How does a small helical protein hold on to a surface that is greasy in some places and polar in others? The site on this nitroreductase from Actinomycetes mixes leucines, valines and aromatic rings with arginines and loops rich in hydrogen-bonding groups. A binder has to cover the oily parts without burying polar atoms that are left with no partner.

The target sequence: MQRLYGIKRWLYRTGRPGRIAKALNTVNDRLYSAAGVSPKRAVTLVVTGRKTGHDVRVPVVIASFEGEQYLVSMLGSRSNWVANVRATHGRATLRRDGDTSVILTDVPVNDRAPIIRRYLELAPGARPHIPVDRRAPVADFEAIANDYPVFRINRQRQP

The starting design, an 86-residue minibinder: DEEEEESVAEDLAARLFNLKAYISDKYGDDEEDQEIDEEVYEFLKDLAEFFGVDAEELLRLAREQGVLNFLDTISEIIDRYLESLQ

All structures and binding outcomes here are computed, not measured. Each trial mutates the best design so far and is compared with it.

Is the variant with F51I, E83L and Q86M predicted to bind worse? Yes, far worse. In the starting binder, Phe51 lies against the target's Leu4 and Ile7, Glu83 rests on its Arg30, and Gln86 grazes that same arginine. The variant has no reliable placement on the target. Losing a broad ring could matter, as could losing an acid beside an arginine, but the effects cannot be separated.

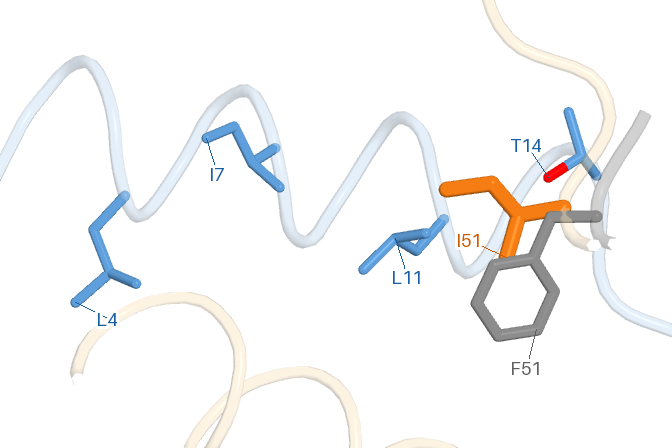
F51I beside the target's Leu4, Ile7 and Leu11, with the old side chain gray, the new one orange and the target's residues blue. In every panel, a dashed line is a polar contact in that particular model; the text follows the consensus of the predictions, so the two can differ.

What is the computed verdict on E2Q, K26N and L82R? Strongly unfavourable. Beforehand, the binder's Glu2 has no lasting contact, Lys26 brushes the target's Leu75 and Asn80, and Leu82 leans on the target's Arg30. Afterwards, the binding arrangement is uncertain. Placing one arginine against another could cause repulsion, though L82R is not tested alone.

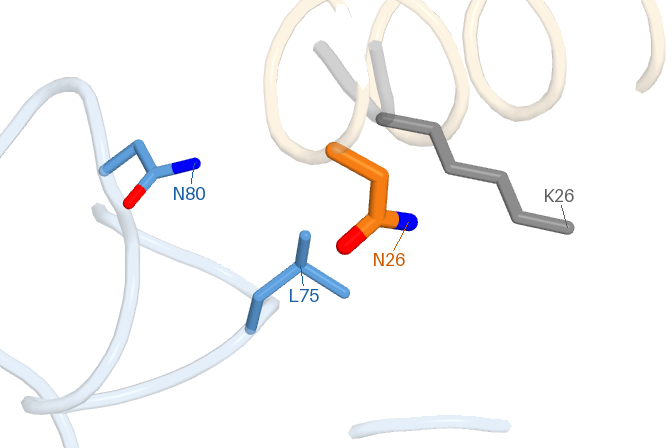
K26N near the target's Leu75 and Asn80.

Should Y22K count as a predicted downgrade? Yes, a clear one. Tyr22, in the binder's first helix, sits against the target's Leu75 and His129, while the lysine variant yields no trustworthy complex. A flexible, charged chain is probably a poor substitute for a flat ring here.

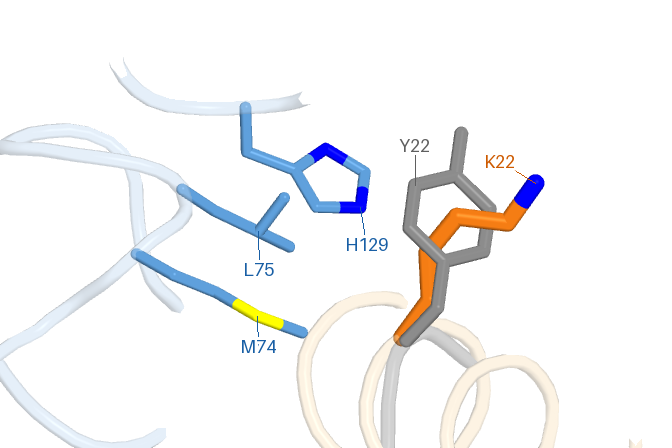
Y22K with the target's Met74, Leu75 and His129.

Are E5D, S24P and Y81G together expected to weaken binding? Yes, greatly. The binder's Glu5 has no regular partner, but Ser24 touches the target's Val58 and Tyr81 its Ile7. The model cannot place the variant with any certainty. Proline and glycine both tend to destabilise helices, so the damage may extend to the binder's own fold.

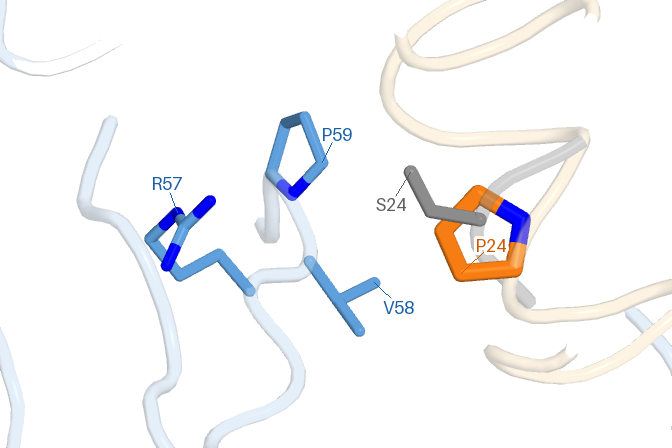
S24P near the target's Arg57, Val58 and Pro59, with the variant laid onto the earlier design's pose.

How does the prediction judge D72E with S75A? Favourably: binding goes up. In the binder's fourth helix, Asp72 only skims the target's Leu24, whereas the longer Glu72 settles against it and hydrogen-bonds to the backbone of Asn25. Position 75 stays in light contact with the target's Asn28 and Leu31. Elsewhere, the binder's Ser24 gains a hydrogen bond to Asn25, and its Leu58 meets the target's Leu11. Extra reach is a plausible explanation, although alanine's liking for helices may contribute. Both mutations are carried forward.

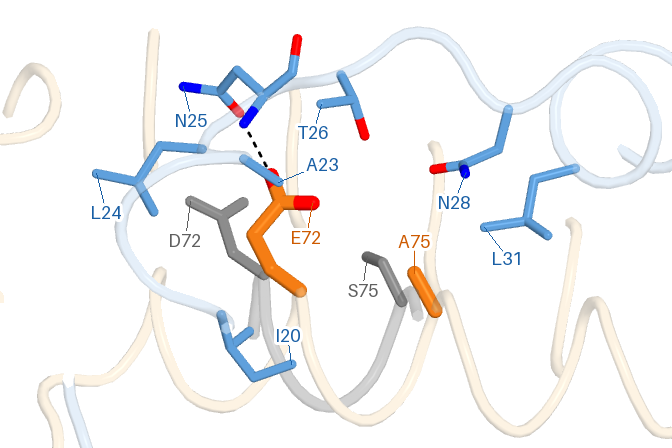
D72E and S75A near the target's Leu24, Asn25, Asn28 and Leu31.

Is the combination of E10A, D30S and L58S a step down in the model? Yes, plainly. The binder's positions 10 and 30 have little or no contact before or after. In its third helix, Leu58 lies against the target's Leu11, but Ser58 meets Trp10 instead. The binder shifts, and despite new contacts with the target's Arg19 and Pro59, its Leu16 and Phe17 lose hold of Leu31. That lost hydrophobic contact may explain the decline.

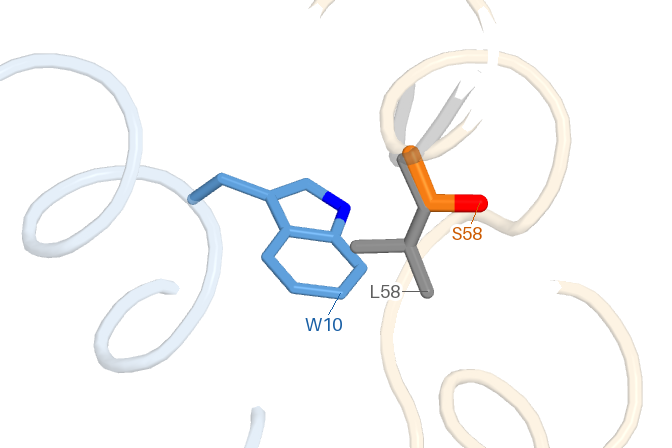
L58S beside the target's Trp10, with the old binder laid onto the new pose.

Will Y22M with D25F bind worse, going by the prediction? Yes, much worse. The binder gives up both the Tyr22 ring against Leu75 and His129 and the Asp25 carboxylate, which hydrogen-bonds to the target's Ser79 and Trp81. No dependable arrangement emerges. Phenylalanine's side chain cannot replace those bonds, but either mutation could be responsible.

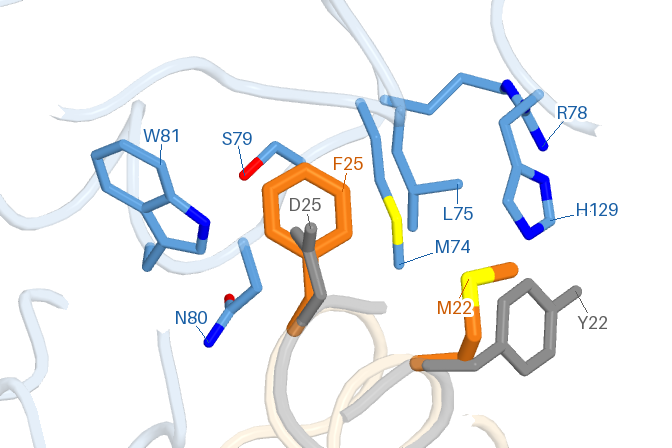
D25F and Y22M among the target's Leu75, Ser79, Trp81 and His129, with the variant laid onto the earlier design's pose.

What is the forecast for A13S with A14D? Very unfavourable. These alanines in the binder's first helix nestle against a target helix, Ala13 at Leu31 and Ala14 at Ala34 and Ala35. With the replacements, it is unclear where the binder sits. Such a close, nonpolar seam probably offers little to compensate a hydroxyl or a charge for leaving water.

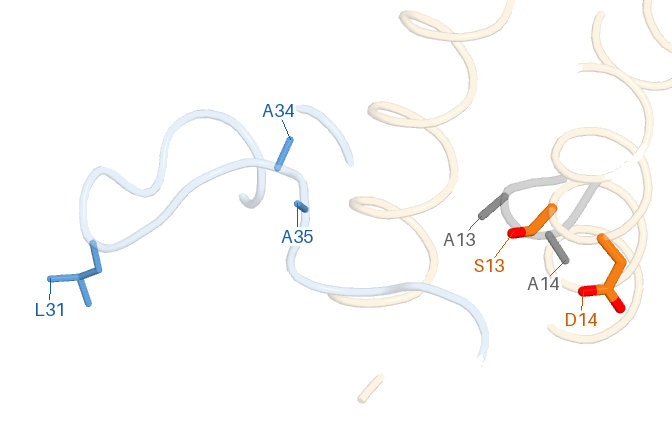
A14D and A13S facing the target's Leu31, Ala34 and Ala35.

Does A21M rank as a downgrade in predicted binding? No, it is an upgrade. Ala21, also in the binder's first helix, scarcely reaches the target's Pro59 and Met74. Methionine makes full contact with Met74 and Gly125, and the binder's Phe17 now touches Val61, although its Leu68 leaves the target's Leu24. The long, flexible side chain appears to fill space that alanine leaves empty. A21M is kept.

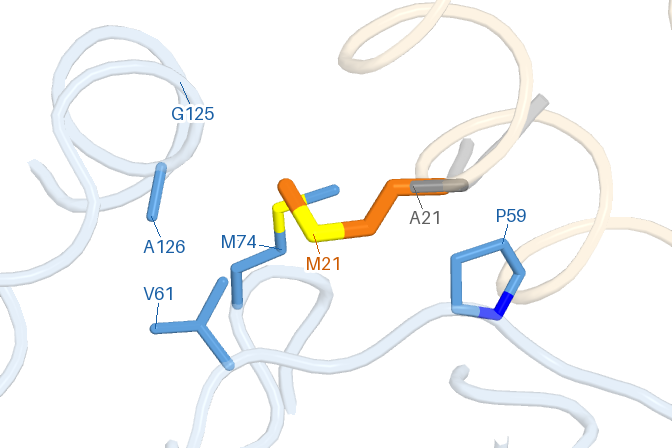
A21M among the target's Pro59, Val61, Met74 and Gly125.

Is F17W expected to bind the target worse? Yes, by a wide margin. The binder's Phe17 occupies a hydrophobic patch formed by the target's Leu31, Tyr32, Ala35 and Val61. Tryptophan keeps these neighbours and adds Pro59, but the binder shifts and its Glu83 loses a salt bridge to the target's Arg30. The larger ring may be hard to accommodate in this particular design, though the contacts do not explain so large a drop.

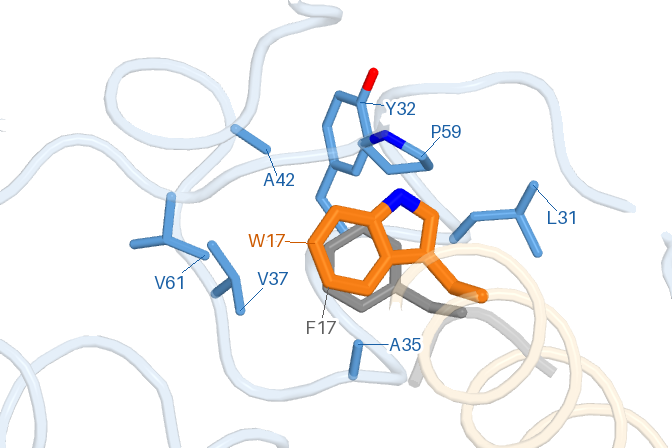
F17W with the target's Leu31, Tyr32, Ala35, Pro59 and Val61.

What verdict does the model give E10I, F17W and D25E together? Favourable: binding improves. The binder's Ile10 only grazes the target's Ala34, as glutamate did. Trp17 retains Leu31, Tyr32 and Ala35, loses Val61, and reaches Val27, Ala42 and Pro59. Glu25 keeps aspartate's hydrogen bonds to the target's Ser79 and Trp81 and adds bonds to Ser73 and the backbone of Met74 and Leu75. Nearby, the binder's Asp29 and Asp30 gain hydrogen bonds to the target's Arg57 backbone and Thr52, respectively.

Tryptophan's effect thus seems to depend on its company, and the Glu83 salt bridge, lost here too, is unlikely to explain the previous trial. The richer network around Glu25 is an appealing reason for the gain, but no variant isolates it. All three mutations go forward.

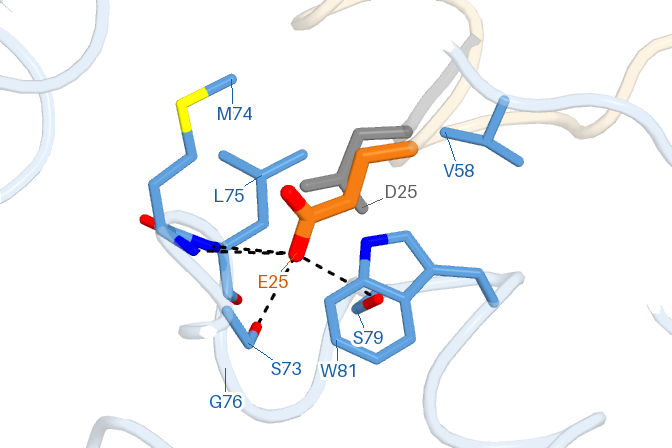
D25E among the target's Ser73, Met74, Leu75, Ser79 and Trp81.

Would A14G with Y22F be a computed step backward? No, essentially a sideways move. The binder's Phe22 meets the target's Leu75 and His129 just as tyrosine does, suggesting that the ring matters more than the hydroxyl. Gly14 touches Ala34 and Ala35 more lightly than alanine, Trp17 exchanges some neighbours, and Lys20 loses its bond to the target's Asn28. Neither mutation is retained.

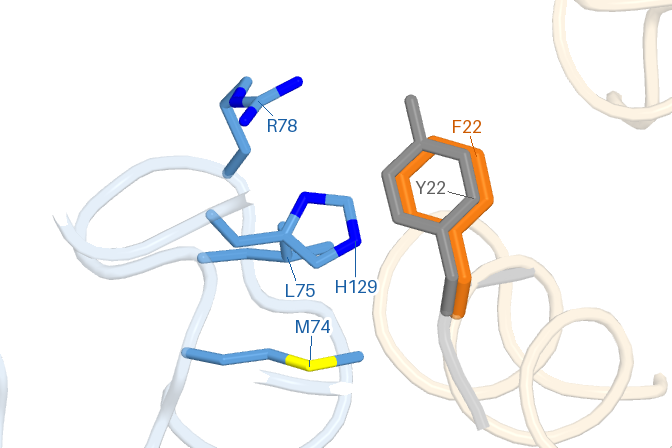
Y22F beside the target's Leu75 and His129.

Is K20Q predicted to bind less well? No, about equally. The binder's Lys20 hydrogen-bonds to the target's Asn28 and Thr26 backbone, while glutamine merely brushes Leu31 and Pro59. Those bonds seem to bring little net benefit, perhaps because water competes for the same groups. Lysine stays.

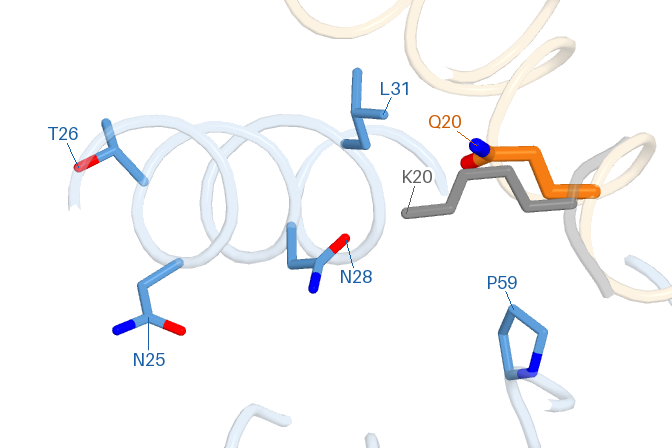
K20Q near the target's Thr26, Asn28, Leu31 and Pro59.

How does E83D fare in the calculation? Neutrally: binding is flat. Glu83, late in the binder's fourth helix, rests on the target's Arg30, and aspartate adds a salt bridge to that contact. Small gains and losses occur elsewhere. This charge pair apparently counts for little, and the mutation is left behind.

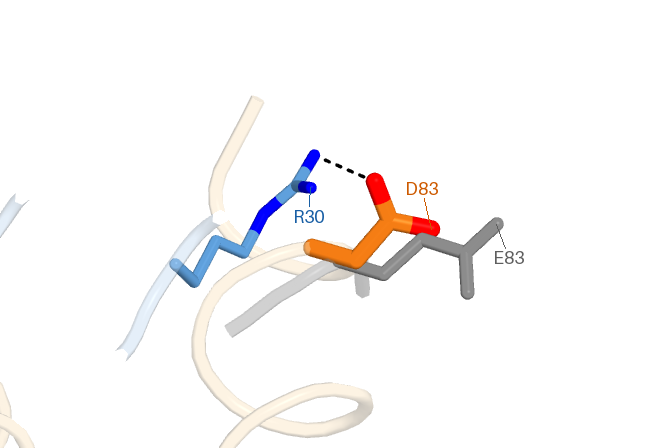
E83D beside the target's Arg30.

Should L16Y be considered a predicted downgrade? Yes, a large one. The binder's Leu16 lies against the target's Leu31, whereas tyrosine finds no lasting contact. The binder moves, and its Ala13 and Trp17 also part from Leu31. The bulkier ring probably does not fit the seam and displaces the helix.

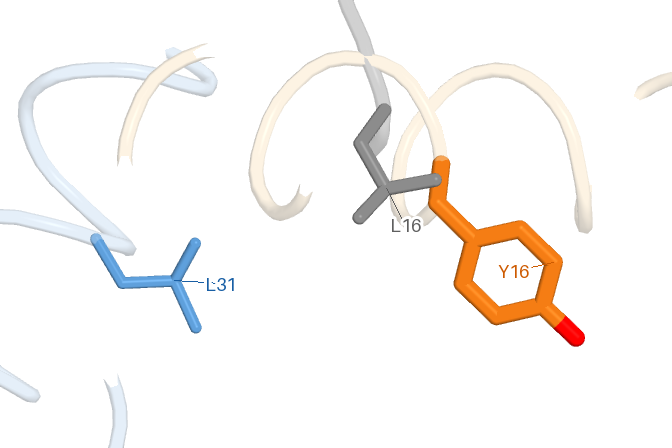
L16Y near the target's Leu31.

The best design overall carries E10I, F17W, A21M, D25E, D72E and S75A. It is predicted to bind far better than the starting design, with a confidently modelled interface.

Its sequence: DEEEEESVAIDLAARLWNLKMYISEKYGDDEEDQEIDEEVYEFLKDLAEFFGVDAEELLRLAREQGVLNFLETIAEIIDRYLESLQ

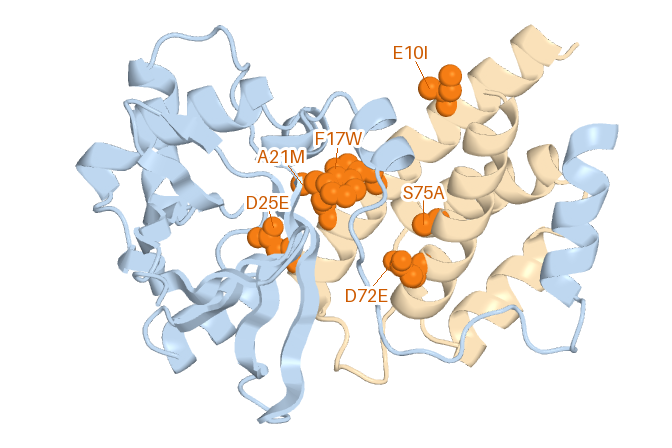
The final complex, with the target pale blue, the binder pale orange and side chains that differ from the start shown as orange spheres.

For this target, the predictions favor a closely fitted hydrophobic face on the binder's first helix. That means small, nonpolar residues at 13 and 14 and leucine at 16, facing the target's Leu31, Ala34 and Ala35. Position 17 takes an aromatic ring, with tryptophan favored only alongside other changes. Methionine at 21 reaches toward the target's Met74, and tyrosine or phenylalanine at 22 covers Leu75 and His129.

The favored polar contacts come from the binder's Glu25, in the loop around the target's Ser73 to Trp81, and Glu72, beside Leu24 to Thr26, though both arrive with other mutations. The binder's Phe51, Ile77 and Tyr81 cover the target's N-terminal helix, and its Asp79 pairs with Arg30.

The predictions argue against lysine at 22 and tyrosine at 16. Less directly, they discourage polar groups at 13 and 14, a hydrophobic side chain at 25, arginine at 82, and proline at 24 or glycine at 81. Hydrogen bonds from position 20 and a salt bridge from 83 appear optional.